Target, a DJ-1/PfpI domain-containing protein from Endogonaceae (possibly a single domain): MSQKRALVLITDGADEIQVTVTANVLRRANINVVVAGVALKNPAYAECSRGVKIIPDISFEHKTPDWDQVGSQ

Starting nanobody: QVQLQESGGGLVQAGGSLRLSCAASGRTDDILYMGWFRQAPGKEREFVAAINLVLGITYDADSVKGRFAISRDNAKNTVYLQMNSLKPEDTAVYYCAAKVLRFTRKGYELVSYWGQGTQVTVSS

Backbone model:
């Protein structure tokens, strides 16, 4: 039986309690959770409203991600 | 597994228009991005346009900005590339690609899938 899946979005200025509780509750319910950063000033972490830094699992930037390299012909 | 099928390529005169389609099938619920790349003979594959399917944000390469537009049909897991004001230098094989979030035993990974390509030829 495949597990349910969720994508949780986080921005700079997010409420770290809300994001953390959401991920926690979903994971305790056996849901696969990926936390995705949206337009982060530093793509390595979200700086939350009270200064907690959260490292997202992936980051959505204004630019596309690097795609797999394809050999030239 | 995600399969991508391109369509809509062909021969067109310079200044003309074409619309490419890419239909995704298989396990499509976890597709994060879809996009278009192109490769002319003897050149490296280059990015053309993409859309983030989660946020609806689109991205265009500078070489096609203002001439090409990517869009989507959420109901059919299909993206389109509207190509206007075509130039001979747009001649290439155009590939659809998808960036998929795949959950694994270790957590997750981002995996890219590629279509087989569709030929676009722009005559002068």
């Amino acid at each position: 039986m495949s597990q349910k899946r969720a994508l949780v979005l986080i921005t700079d200025g997010a409420d770290e309690i809300q994001v953390t509780v959401t991920a926690n509750v979903l994971r305790r319910a056996n849901i696969n959770v990926v936390v995705a950063g949206v337009a982060l000033k530093n793509p390595a972490y979200a700086e939350c409203s009270r200064g907690v830094k959260i490292i997202p699992d992936i980051s959505f930037e204004h630019k596309t991600p690097d795609w797999d390299q394809v050999g030239s012909q | 597994q995600v399969q991508l099928q391109e369509s809509g390529g062909g021969l067109v005169q310079a200044g003309g228009s074409l619309r490419l389609s890419c239909a995704a099938s298989g396990r499509t619920d976890d597709i994060l991005y879809m996009g278009w790349f192109r490769q002319a003979p003897g050149k490296e594959r280059e990015f053309v346009a993409a859309i983030n399917l989660v946020l609806g944000i689109t991205y265009d390469a500078d070489s096609v900005k203002g001439r090409f537009a990517i869009s989507r049909d959420n109901a059919k897991n299909t993206v389109y590339l509207q190509m206007n004001s075509l130039k001979p230098e747009d001649t290439a094989v155009y590939y659809c690609a998808a960036k998929v979030l795949r959950f694994t035993r270790k957590g997750y990974e981002l995996v890219s899938y590629w279509g087989q390509g569709t030929q676009v030829t722009v005559s002068s």

The site combined a strand surface (target Arg5, Leu7, Val34, Val38, Ile58 and Phe60) with the stretch from His62 to Val70, including helical Trp67. All three binder CDRs and several framework residues reached it.

All structures and binding outcomes here were computed, not measured. Numbering is sequential along each chain, not by an antibody scheme. Replaced residues are the binder's, and their contacts are the target's.

## Variant 1

Leu55→Ala/Phe103→Trp shrank a CDR2 residue resting on Val38 and Phe60 and enlarged a CDR3 ring lying against Arg5, Asn32 and Val34. This was a much poorer predicted binder than the start, with no reliable pose. Lost hydrophobic contact or crowding could have been responsible.

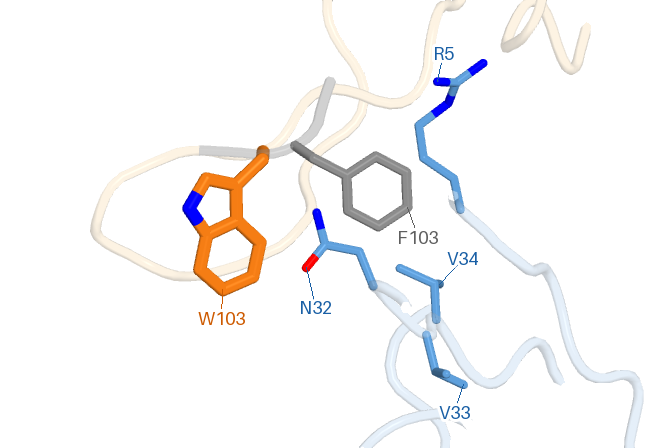
Phe103→Trp overlaid on the earlier pose near target Arg5, Asn32 and Val34, with the old side chain gray, the new orange and the target blue. The close-ups each come from a single predicted structure, whose polar contacts are dashed; some don't hold up in repeat predictions, and the text doesn't count them.

## Variant 2

Leu32→Val/Tyr59→Gly altered CDR1's contact with Phe60 and CDR2's with His62, Lys63 and Thr64. The result was a far poorer predicted binder, its placement uncertain. Both replacements removed side-chain bulk, probably leaving gaps.

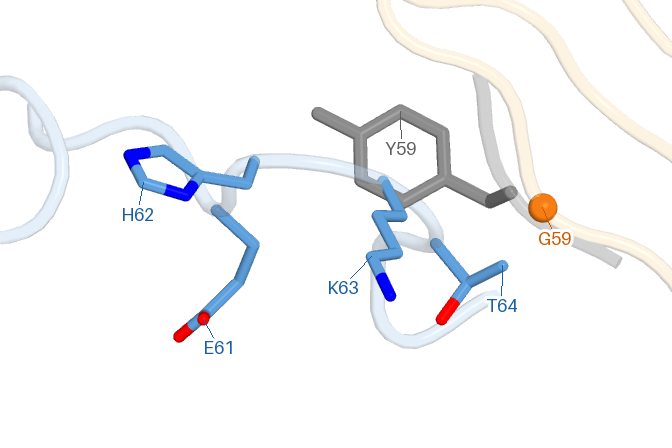
Tyr59→Gly beside target His62, Lys63 and Thr64.

## Variant 3

In Gly35→Ala/Lys99→Arg, the glycine had grazed Trp67, while the lysine had lain against Pro65 and Trp67 and hydrogen-bonded to Asp66's backbone. Predicted binding was essentially unchanged, and the start remained the working design. Both new residues met Trp67, but arginine lost the other two contacts, so gains and losses may have cancelled.

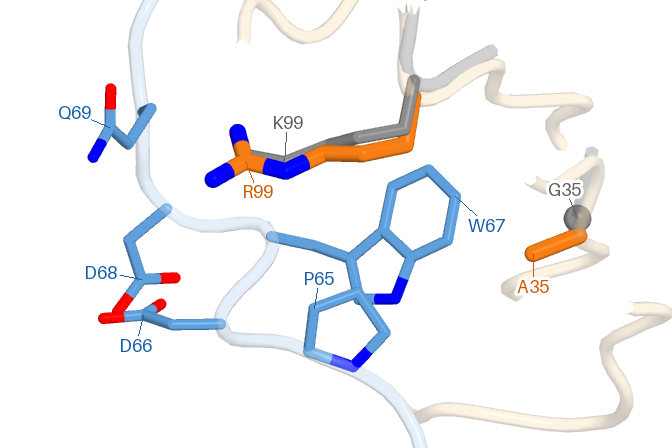
Gly35→Ala/Lys99→Arg near target Pro65, Asp66 and Trp67.

## Variant 4

Leu55→Phe/Ala98→Thr/Leu110→Thr/Ser112→Tyr changed the leucine on Val38 and Phe60, the leucine on Ile58, and two small residues skirting Trp67. It was a much poorer predicted binder and could not be placed reliably. Position 55 may need leucine's size, although neither replacement there was tested alone.

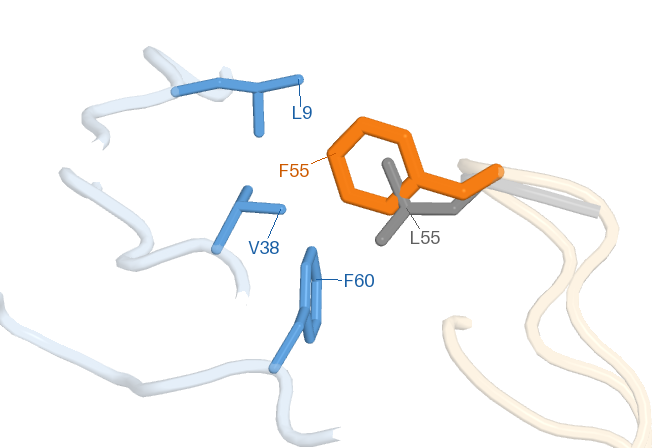
Leu55→Phe overlaid on the earlier pose near target Leu9, Val38 and Phe60.

## Variant 5

Leu32→Glu/Tyr33→Trp/Tyr59→Lys/Leu101→Ile touched four packing residues. Leu32 had met Phe60; Tyr33, Phe60, Pro65 and Trp67; Tyr59, His62 through Thr64; and Leu101, Val34. A poorer predicted binder resulted, without a dependable pose. Charges replacing packing side chains were one plausible cause.

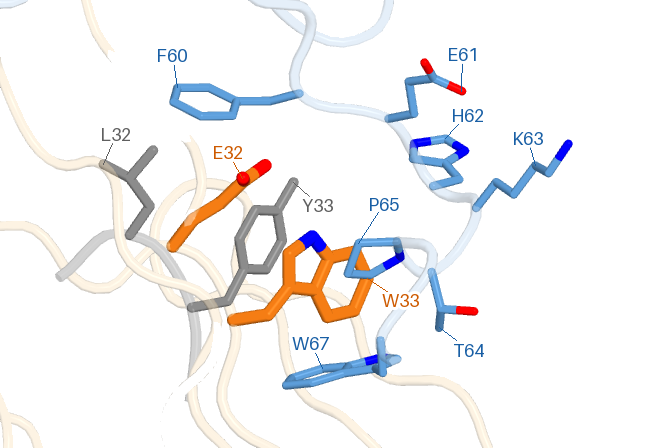
Leu32→Glu/Tyr33→Trp near target Phe60, Pro65 and Trp67.

## Variant 6

Lys99→Leu/Thr104→Tyr replaced the lysine on Pro65, Asp66 and Trp67 and a CDR3 threonine without a steady partner. This better predicted binder became the working design. Leu99 kept Pro65 and Trp67, whose rings plausibly suited an uncharged neighbor. The backbones of binder Tyr104 and Gly107 bonded to target Asn32, binder Arg45 formed a salt bridge with Asp68, and binder Leu110 reached Val70. Either replacement could have driven the gain.

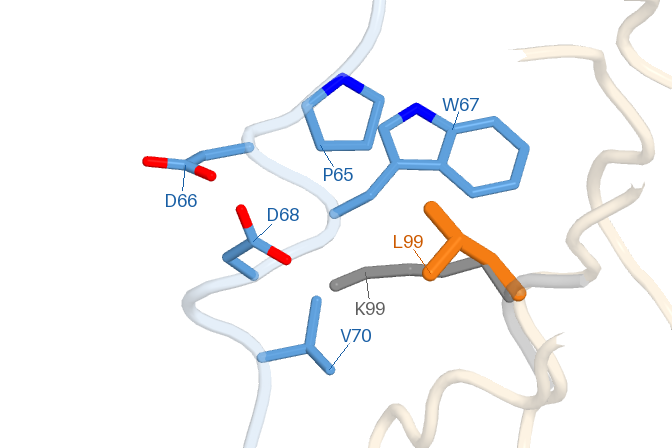
Lys99→Leu beside target Pro65, Trp67 and Val70.

## Variant 7

Tyr33→Asn/Leu99→Ile changed two residues covering Pro65 and Trp67, the tyrosine also reaching Phe60. The variant was a far poorer predicted binder, with no trustworthy pose. Losing the aromatic ring seemed more disruptive than rebranching leucine, but the effects were not separated.

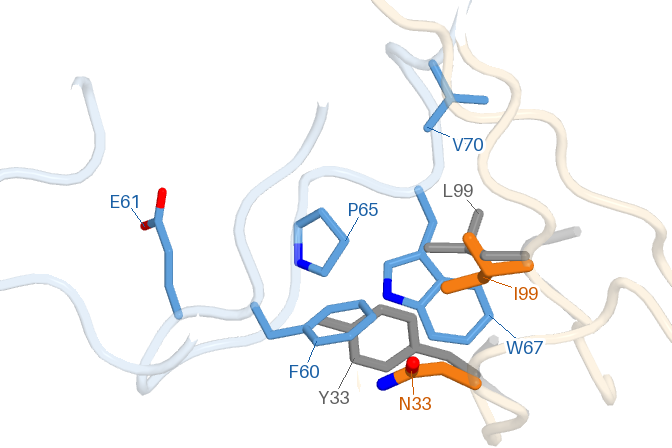
Tyr33→Asn/Leu99→Ile overlaid on the earlier pose near target Phe60, Pro65 and Trp67.

## Variant 8

Glu109→Arg/Leu110→Tyr altered a CDR3 glutamate without lasting contacts and a leucine that lay on Val70 and shared a backbone hydrogen bond with Gly71. It proved a poorer predicted binder. Tyr110 reached Ile58, Pro65 and Val70, and Arg109 brushed Gly71, but the backbone bonds to Gly71 and Asn32 disappeared, as did binder Leu32's contact with Phe60. The larger ring may have displaced the loop.

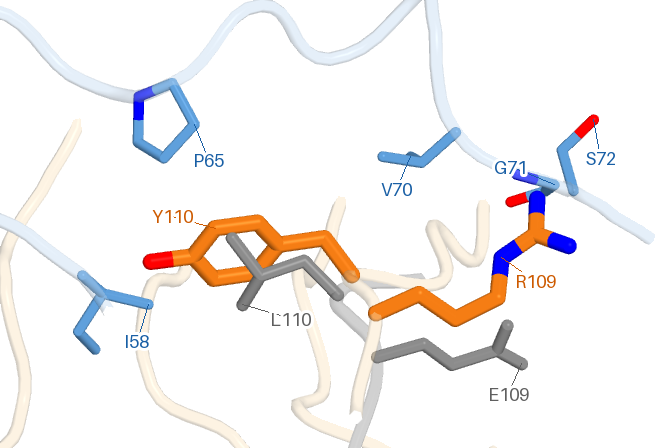
Glu109→Arg/Leu110→Tyr near target Ile58, Pro65, Val70 and Gly71.

## Variant 9

Asn52→Pro/Tyr104→Glu/Leu110→Tyr/Ser112→Thr involved, respectively, a light touch on Phe60, the backbone bond to Asn32, the contacts with Val70 and Gly71, and glancing contact with Trp67 and Val70. This was a much poorer predicted binder whose pose was unresolved. Proline may have distorted CDR2, and Tyr110 was again suspect.

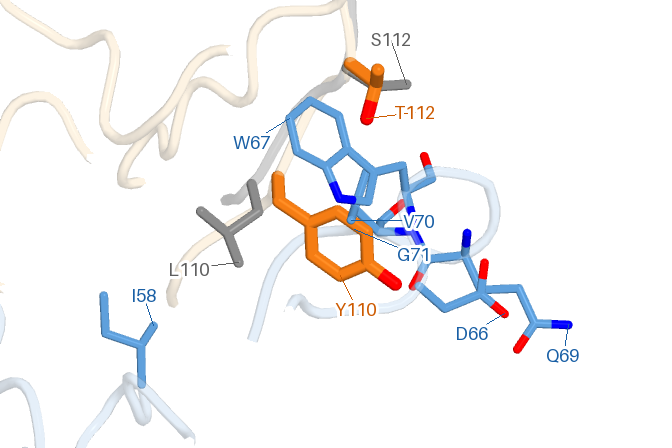
Leu110→Tyr/Ser112→Thr overlaid on the earlier pose near target Ile58, Trp67 and Val70.

## Variant 10

In Ile57→Thr/Arg102→Leu/Phe103→Tyr/Tyr108→His, the first two residues had no steady contacts. Phe103 had covered Arg5, Asn32 and Val34, while Tyr108 had met Val34, Asp57 and Ile58 and bonded to Asp57's backbone. The combination was a better predicted binder and became the working design. Tyr103 added Ala6, His108 preserved its predecessor's contacts, and positions 57 and 102 still made none. The backbone bonds to Asn32 were lost, so the contacts did not clearly explain the gain.

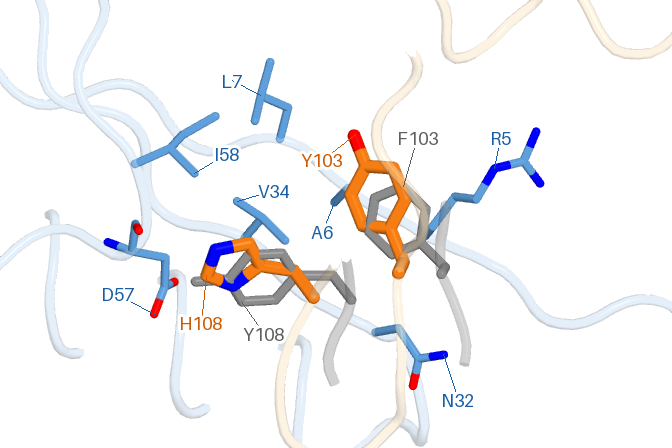
Phe103→Tyr/Tyr108→His near target Arg5, Ala6, Val34, Asp57 and Ile58.

## Variant 11

Tyr33→Glu/Gly35→Asn/Leu101→Phe/Tyr104→His replaced the ring spanning Phe60, Thr64, Pro65 and Trp67, the leucine on Val34, and two residues (35 and 104) grazing Trp67 and Asn32. A far poorer predicted binder emerged, lacking a reliable pose. Glutamate among those mostly nonpolar groups was a likely liability.

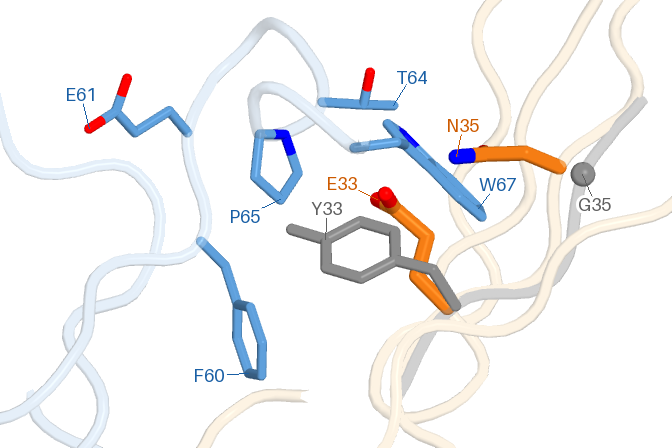
Tyr33→Glu/Gly35→Asn overlaid on the earlier pose near target Phe60, Pro65 and Trp67.

## Variant 12

Arg105→Glu/Ser112→Lys changed an arginine hydrogen-bonded to Asn30 and a serine sharing a backbone bond with Gly71. It was a much poorer predicted binder and adopted a different pose. Glu105 found no steady partner, while Lys112 lay on Val70 and bonded to its backbone and to Gln73. Losing the arginine's bond, or reversing its charge, may have caused the shift.

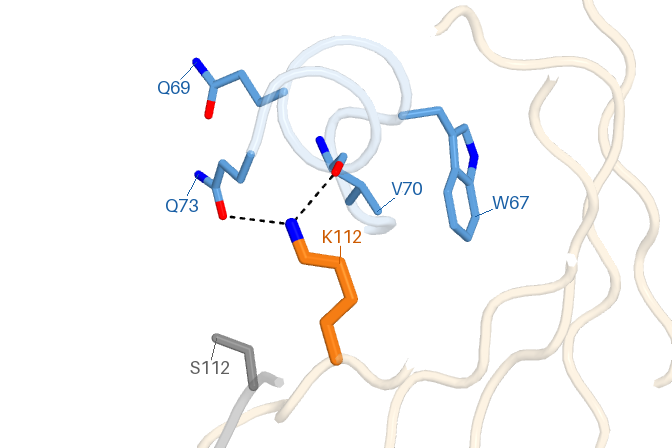
Ser112→Lys near target Trp67, Val70 and Gln73.

## Variant 13

Tyr33→Asn/Ala50→Trp/Asn52→Pro/Leu99→Trp changed both residues covering Pro65 and Trp67, plus light CDR2 contacts with Thr64 and Trp67 (Ala50) and Phe60 (Asn52). This too was a far poorer predicted binder, with no credible placement. Two tryptophans may have crowded Trp67, compounding the loss of Tyr33.

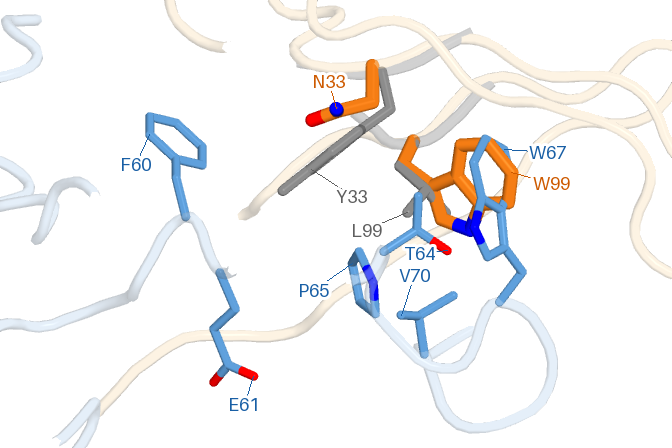
Tyr33→Asn/Leu99→Trp overlaid on the earlier pose near target Phe60, Pro65 and Trp67.

## Variant 14

Leu53→Met/Leu110→Ile replaced a CDR2 leucine without steady contacts and the leucine that lay on Pro65 and Val70 and bonded to Gly71. It was a comparable predicted binder, and the working design stayed. Met53 found no partner, and Ile110 kept only Val70. Binder Tyr104 regained its bond to Asn32 while binder Val111 lost Ser72, suggesting a roughly even trade.

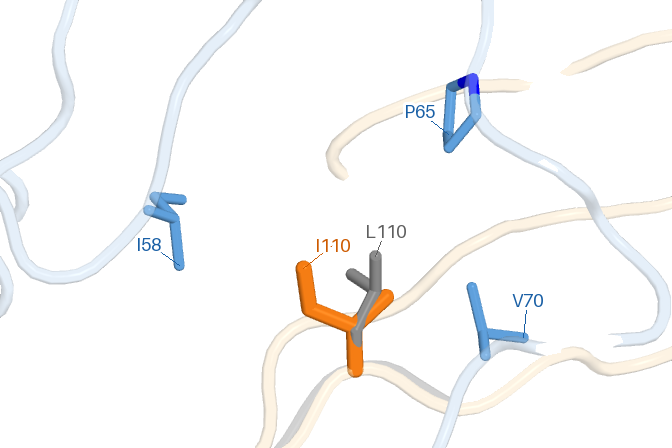
Leu110→Ile near target Ile58, Pro65 and Val70.

## Variant 15

Leu110→Ile/Ser112→Lys altered the same leucine on Pro65 and Val70 along with the serine, both backbone-bonded to Gly71. The pair gave a better predicted binder and was carried forward. Ile110 only brushed Ile58 and Val70. Lys112 lay along Val70 and Ser72, its side chain bonded to the backbones of Trp67 and Val70, and its backbone paired with Gly71 and Gln73. Binder Ala50 gained Trp67 and binder Trp114 bonded to Ser72, although the Asp68 salt bridge and binder Tyr59's contacts with Glu61 and His62 were lost.

Lysine's reach to backbone carbonyls probably helped, since Ile110 had brought no gain in variant 14. Variant 12 suggested that this benefit depended on keeping Arg105, having Ile110, or both.

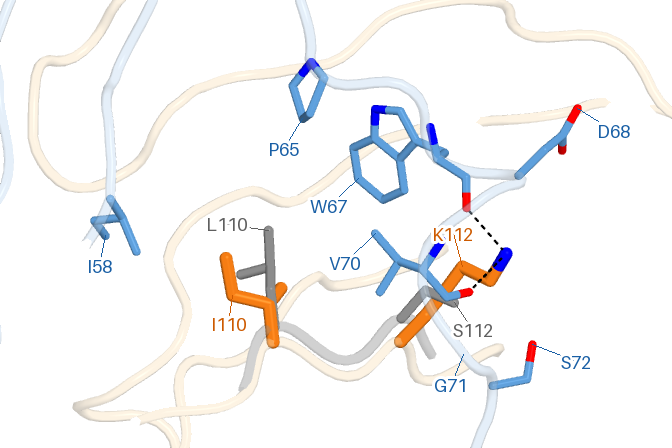
Leu110→Ile/Ser112→Lys near target Trp67, Val70, Gly71 and Ser72.

## Variant 16

Tyr33→Val/Tyr104→Ser shrank the residue on Phe60, Pro65 and Trp67 and another just reaching Asn32. The outcome was a much poorer predicted binder with an uncertain pose. Valine, though hydrophobic, probably could not span tyrosine's partners, but Ser104 may also have contributed.

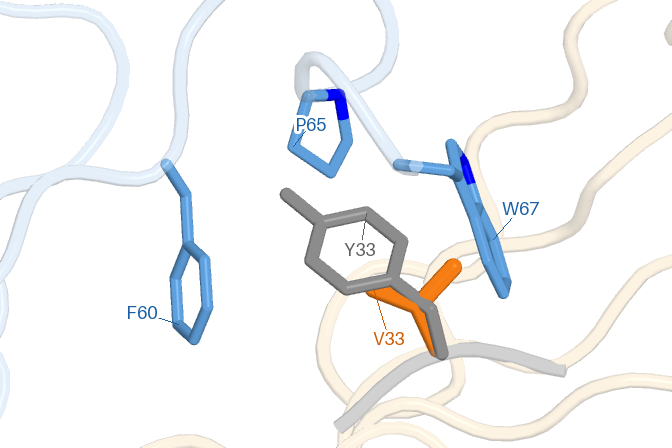
Tyr33→Val overlaid on the earlier pose near target Phe60, Pro65 and Trp67.

## The resulting design

Variant 15, which accumulated the replacements of variants 6, 10 and 15, was the best overall. It was a far better predicted binder than the start, with a confidently modeled interface.

Final sequence: QVQLQESGGGLVQAGGSLRLSCAASGRTDDILYMGWFRQAPGKEREFVAAINLVLGTTYDADSVKGRFAISRDNAKNTVYLQMNSLKPEDTAVYYCAALVLLYYRKGHEIVKYWGQGTQVTVSS

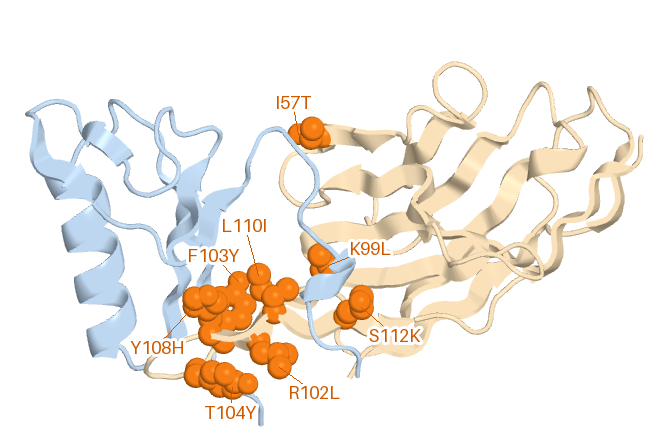
The final complex, target pale blue and binder pale orange, with side chains differing from the start as orange spheres.

## What the target wants

The predictions favored hydrophobic cover for target Phe60, Pro65 and Trp67, supplied by binder Leu32, Tyr33, Val54, Leu55 and Leu99, with framework Phe37 on Trp67 and Tyr59 over Lys63 and Thr64. Around target Val34, they favored leucine at binder position 101, tyrosine at 103, and a hydrogen-bonding ring such as histidine at 108. Binder Asp30 supplied a countercharge to target Arg5. Along target Trp67 to Gln73, they favored lysine at binder position 112, with isoleucine at 110 and Arg105 retained.

The predictions disfavored every variant that replaced binder Leu32, Tyr33, Leu55, Tyr59 or Leu101, or introduced Pro52, Glu105 or Tyr110. Because replacements always came in groups, these are patterns to avoid rather than isolated effects.